The target is GvpU, a gas vesicle accessory protein from an unclassified Pseudomonas.

Target sequence: MKDPFLATLVKTVHDHSLSFGITLITQGGVISGHLISTKEYFEDFSNSIANAWPGGPSEDVRSGFAAWSEFRKADDAGHDEFIHLKNARYVYGNQLVPNGKIGILWRGKLSEVTGFSLGACEVS

Starting minibinder: MKEEVKEFAEKNGLDPYATNAFLNLLSIVEEVIEKGEKEAFDPLLELLKKYMPDAYDFVYEYYVKN

Backbone model:
Amino acid sequence: MKDPFLATLVKTVHDHSLSFGITLITQGGVISGHLISTKEYFEDFSNSIANAWPGGPSEDVRSGFAAWSEFRKADDAGHDEFIHLKNARYVYGNQLVPNGKIGILWRGKLSEVTGFSLGACEVS
Amino acid sequence: MKEEVKEFAEKNGLDPYATNAFLNLLSIVEEVIEKGEKEAFDPLLELLKKYMPDAYDFVYEYYVKN
């Protein structure tokens, strides 16, 4: 069962390309980051996957996954199925993982969120 | 549940950035399979096979083989 208020936040971010801090309690742990649209997520992911692998950047890979965002965007019924975060970090007590300058890109099913609070945990 | 990914990352020398990208890729593939979208995703699988064969092999073995 999805939290209707959280689903509304996800839809608002999707519809208006907003971003704000949020902390999610999930079965996989506590994750803190900035809520982003599906469009922004796939734009960021396409760059991430294209640049991540040994052998250097691949424009074919980047453009392929960037085009997938249009396929996923056409799936109107799935707007609130997943929640997407940028600069995200797992919270373990008083530690953040990763604890460096740049957080991670993260996605998870909205239905697996058991609680949330507005605001992101800060490094430093 | 993530033990296979940790072993893959260690075996292939993935840094944390690459490991995170791979975890996100797996999440996307799982969604593709759950929604029955394999045919639409096939062109992307071919790109993985060409440019990221280690990642392709993992994805094929654990998600696509059936």

Every structure and outcome here comes from computational prediction of the interface, and none has been checked by experiment.

## Round 1: I28F+A40L

Binder Ile28, in helix 2, rests against target Phe42, Phe45 and Arg107, while Ala40, in helix 3, touches target Trp68 and Phe71. The predicted effect is negative. Phe28 adds target Tyr41 and Trp68, and Leu40 reaches Arg72, but the binder's Asn24, Leu25 and Ser27 each lose a contact, which suggests crowding.

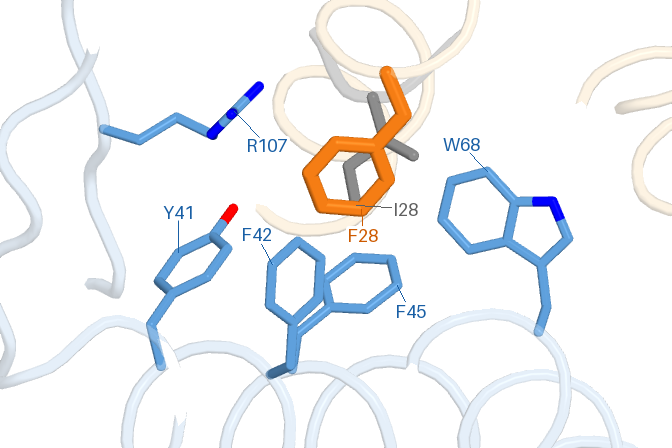
I28F beside Phe42, Phe45 and Trp68, with the old side chain gray, the new one orange and target residues blue. Dashes in these pictures mark polar contacts in a single prediction; the description keeps to bonds found in a majority of the models.

## Round 2: A40L

This time only binder Ala40, lying on target Trp68 and Phe71, is enlarged. The predicted effect is neutral, so the start remains the running best. Leu40 keeps Phe71 and makes a backbone hydrogen bond to Trp68, but small gains and losses nearby seem to cancel.

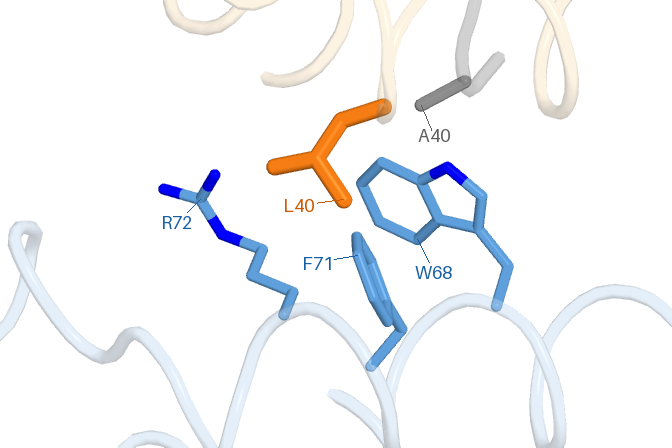
A40L with target Trp68, Phe71 and Arg72.

## Round 3: I28F+V32T

The swap at binder Ile28, beside target Phe42 and Phe45, is paired with one at Val32, which touches target Trp68. The predicted effect is strongly negative. Phe28 gathers extra contacts, while Thr32 leaves Trp68 and only grazes target Arg72. A hydroxyl may suit this aromatic surface poorly.

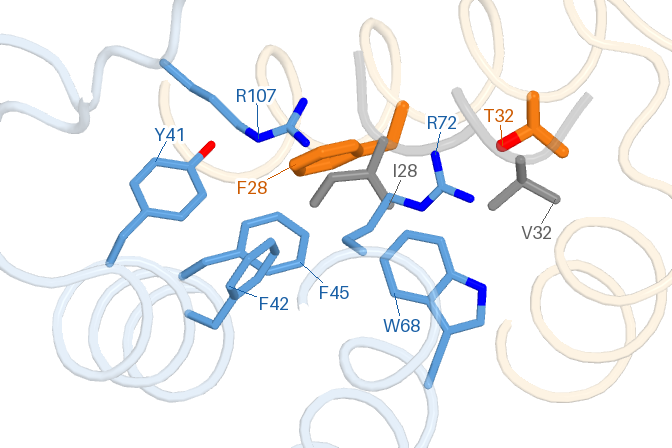
I28F+V32T with target Phe45, Trp68 and Arg72.

## Round 4: L14M+I28L

Binder Leu14 meets target Trp53 from a loop, and Ile28 contacts target Phe42, Phe45 and Arg107. The pair is neutral in predicted effect and is not kept. Both positions retain their partners, with Met14 adding target Pro54 and Leu28 adding Trp68. Similarly sized hydrophobic residues appear to be tolerated.

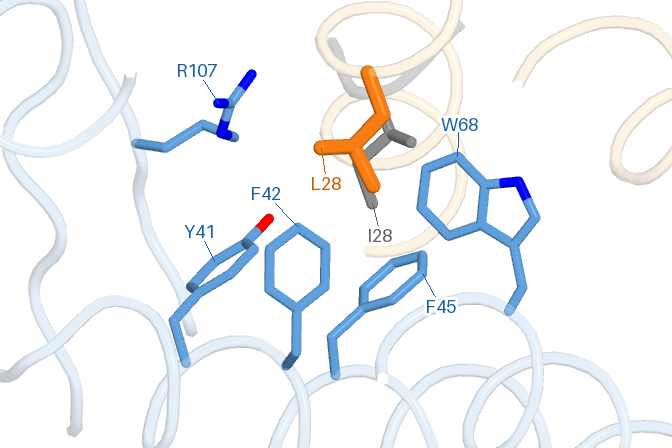
I28L among target Phe42, Phe45 and Trp68.

## Round 5: I28F

Binder Ile28, against target Phe42, Phe45 and Arg107, now changes alone. The predicted effect is negative. The ring reaches target Tyr41 and Trp68, but binder Leu25 loses Phe45 and Val32 loses Trp68, so its bulk probably displaces its neighbours. The steeper drop in round 3 suggests that V32T adds a cost there.

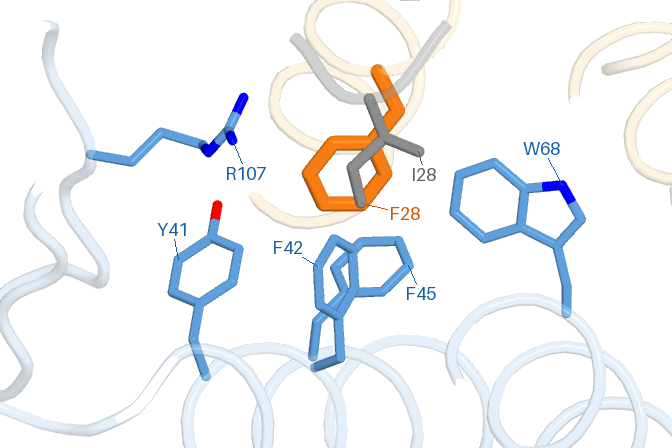
I28F with target Tyr41, Phe45 and Trp68.

## Round 6: I28A

This swap trims the binder side chain touching target Phe42, Phe45 and Arg107 to a methyl group. Again the predicted effect is negative. Ala28 only skims target Phe45 and Trp68, probably leaving the site underfilled. Together, the variants point to a medium aliphatic residue here.

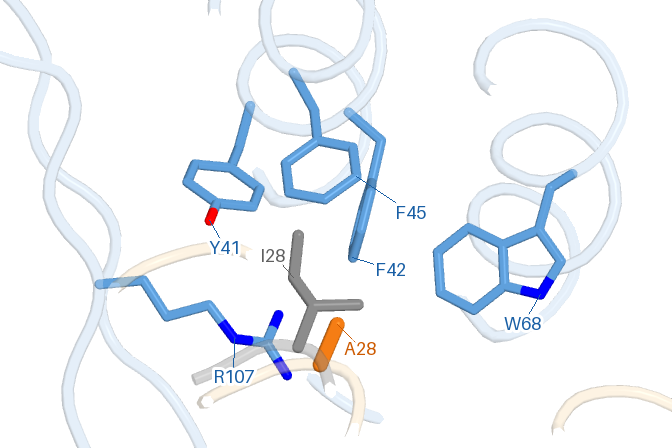
I28A facing target Phe42, Phe45 and Arg107.

## Round 7: A40L+Y51D

In helix 3, binder Ala40 touches target Trp68 and Phe71, while Tyr51 lies on target Asp60 and Val61 and hydrogen-bonds to Asp60. The predicted effect is positive, making this the running best.

Leu40 contacts target Phe71 and Arg72, with a backbone hydrogen bond to Trp68. Asp51 sits close to Asp60, a like charge. Since A40L alone is neutral, Y51D seems to matter, by itself or in combination, but its contacts do not explain why.

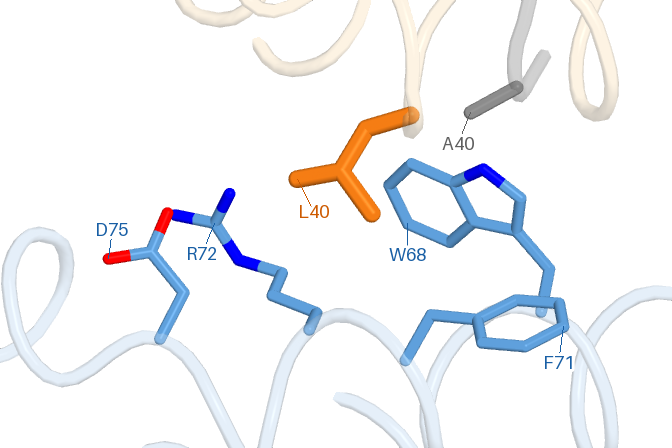
A40L near target Trp68, Phe71, Arg72 and Asp75.

## Round 8: Y17I+A55L

In the running best, binder Tyr17 in helix 2 brushes target Ala52, Ile102 and Gly103, and Ala55 in helix 4 touches target Trp53. The swaps have a negative predicted effect. Ile17 settles on Ala52 and Leu55 adds target Ile49, but binder Leu25 loses Ile49. The two leucines may compete for space, though neither swap is tested alone.

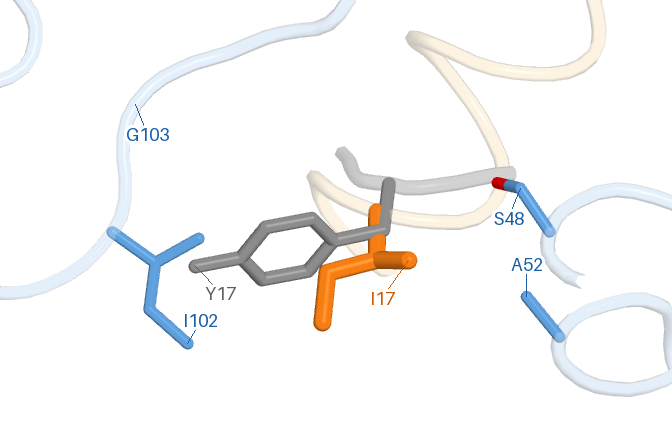
Y17I with target Ser48, Ala52 and Ile102.

## Round 9: I28Y+M52Y

Binder Ile28 contacts target Phe42, Phe45, Trp68 and Arg107, and loop residue Met52 nestles among target Ile49, Trp53, Val61 and Phe65. The predicted effect is sharply negative. Tyr28 loses Phe45 and Arg107. Tyr52 hydrogen-bonds to the target backbone at Ala50, Gly56 and Ser58, but gives up Ile49 and Phe65. The new bonds apparently cannot repay the lost packing.

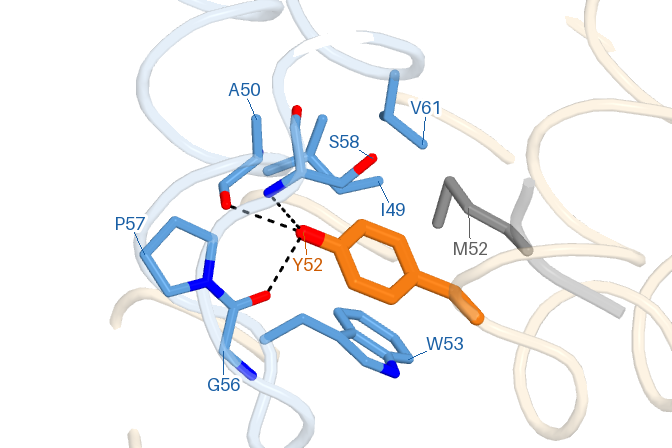
M52Y with target Ile49, Ala50, Trp53 and Ser58.

## Round 10: F22L+M52F

Binder Phe22, in helix 2, shares target Trp53 with Met52, which also touches target Ile49, Val61 and Phe65. A large negative effect is predicted. Leu22 keeps Trp53, but Phe52 loses Ile49 and Phe65, and binder Phe8, Ala18 and Ala21 lose contacts too. A rigid ring may fit less well than flexible methionine, although F22L could contribute.

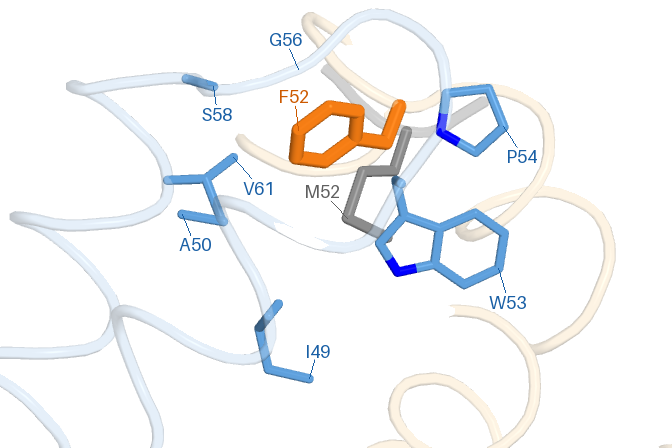
M52F near target Ile49, Trp53 and Val61, with the old binder overlaid on the new pose.

## Round 11: D51E

Binder Asp51, next to target Asp60, grows by one methylene. The predicted effect is neutral, and aspartate stays. Glu51 has the same charge and the same neighbour, so the extra length seems unimportant.

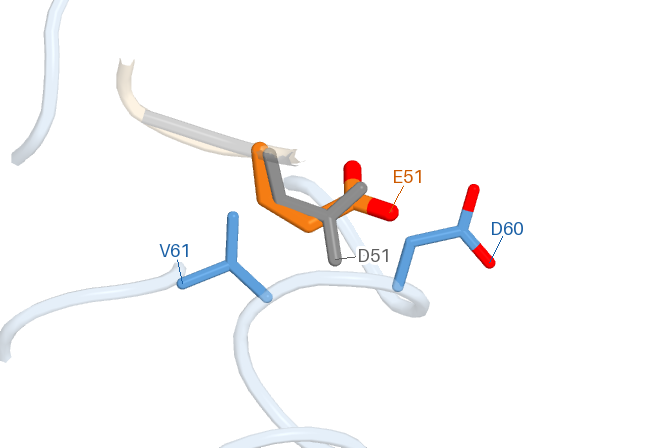
D51E beside target Asp60 and Val61.

## Round 12: F8L+K35A

Binder Phe8, in helix 1, leans on target Trp53, while Lys35, in helix 2, forms a salt bridge with target Glu81 near Arg72. The predicted effect is strongly negative. Neither replacement holds a consistent contact with the target. Losing the aromatic packing, the salt bridge or both could account for the drop.

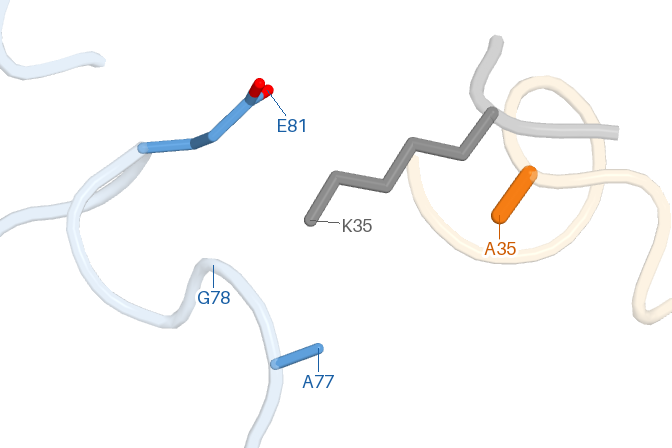
K35A with target Ala77, Gly78 and Glu81.

## Round 13: D54S

Binder Asp54, in helix 4, touches and hydrogen-bonds to target Trp53. With a neutral predicted effect, the swap is left behind. Ser54 hardly reaches Trp53, suggesting that this hydrogen bond contributes little.

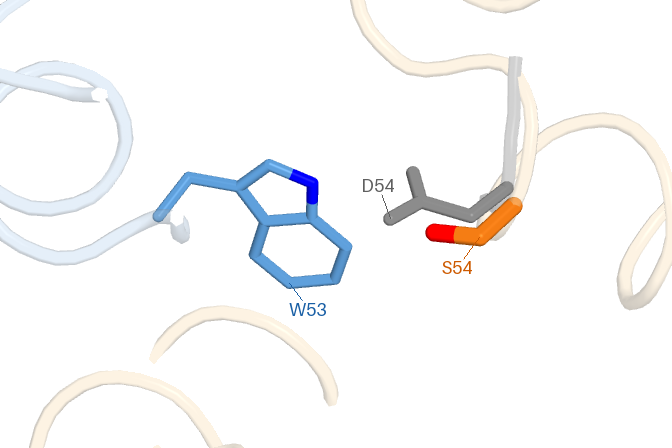
D54S next to target Trp53.

## Round 14: P43K

Binder Pro43 sits in helix 3, only just touching target Trp68. Here the predicted effect is positive, and Lys43 joins the running best. It lies against target Phe71, while binder Glu39 gains Phe71 and Leu40 gains packing against Trp68. No new salt bridge appears, so better packing or a more regular helix without proline is the likelier reason.

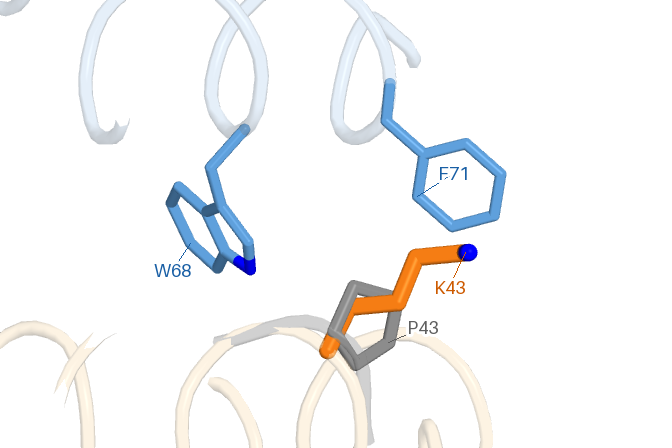
P43K with target Trp68 and Phe71.

## Round 15: A18V+K43I

Binder Ala18, in helix 2, faces target Ala52, and Lys43 rests on target Phe71. The predicted effect is heavily negative. Val18 adds target Trp53 and Ile43 adds Trp68, while binder Ala21 loses target Ile49. Contacts explain little of this, but both new residues are beta-branched and may strain their helices.

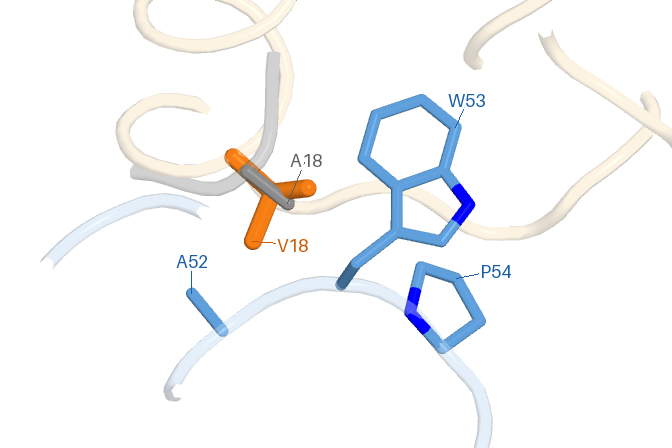
A18V with target Ala52, Trp53 and Pro54.

## Round 16: N24Q+D51K

Binder Asn24, in helix 2, touches target Phe45 and hydrogen-bonds to Tyr41 and the Leu105 backbone, while Asp51 neighbours target Asp60. The pair's predicted effect is strongly negative. Gln24 keeps both bonds and Lys51 removes the like-charge pairing, though without forming a salt bridge. Binder Ile28 loses target Arg107 and binder Leu44 loses target Phe65, so either longer side chain may disturb the fit.

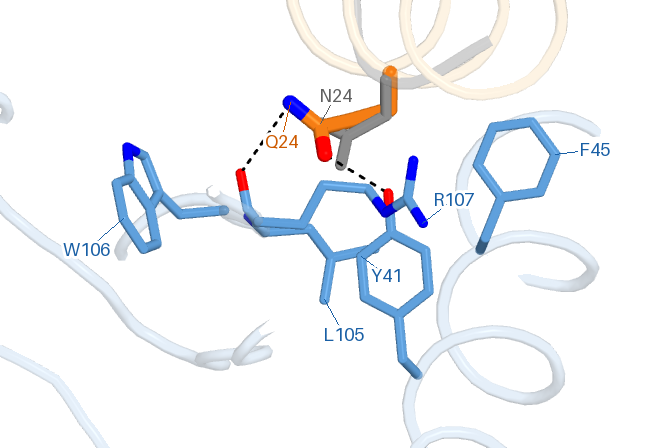
N24Q with target Tyr41, Phe45 and Leu105.

## What GvpU wants from a binder

The best design overall is the one from round 14, carrying A40L+P43K+Y51D: MKEEVKEFAEKNGLDPYATNAFLNLLSIVEEVIEKGEKELFDKLLELLKKDMPDAYDFVYEYYVKN

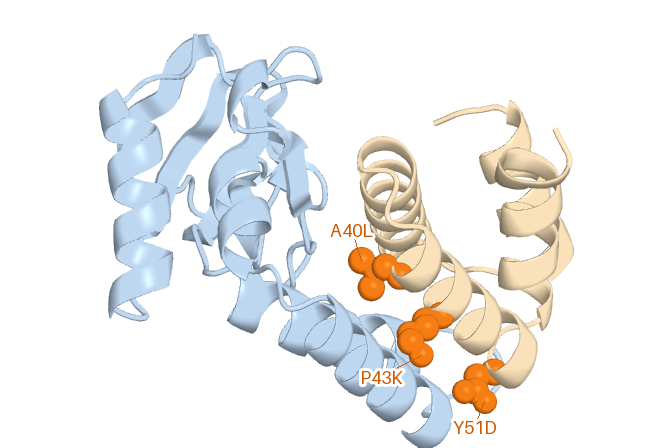
The final complex, with the target pale blue, the binder pale orange and the side chains of A40L+P43K+Y51D as orange spheres.

The predictions favor closely fitted hydrophobic packing. Binder Leu25, Ile28, Val32 and Leu44 cover target Phe42, Phe45, Phe65 and Trp68, and position 28 does best with isoleucine or leucine. Binder Phe8, Leu14, Phe22 and the flexible Met52 surround target Trp53, with small alanines at 18 and 55. Near target Phe71, the best design uses the helix-friendly Leu40 and Lys43.

That design also retains the hydrogen bonds of binder Asn24 and the salt bridges from binder Glu31 to target Arg72 and Arg107, Glu34 to Lys109, and Lys35 to Glu81, though none is tested alone. Either acidic residue serves at binder position 51, despite target Asp60.

The predictions disfavor phenylalanine or alanine at binder position 28. On the weaker evidence of paired swaps, they also disfavor rings at 52, threonine at 32 and beta-branching at 18 or 43. A larger side chain often gains contacts while its neighbours lose theirs, so judge each swap across the whole interface.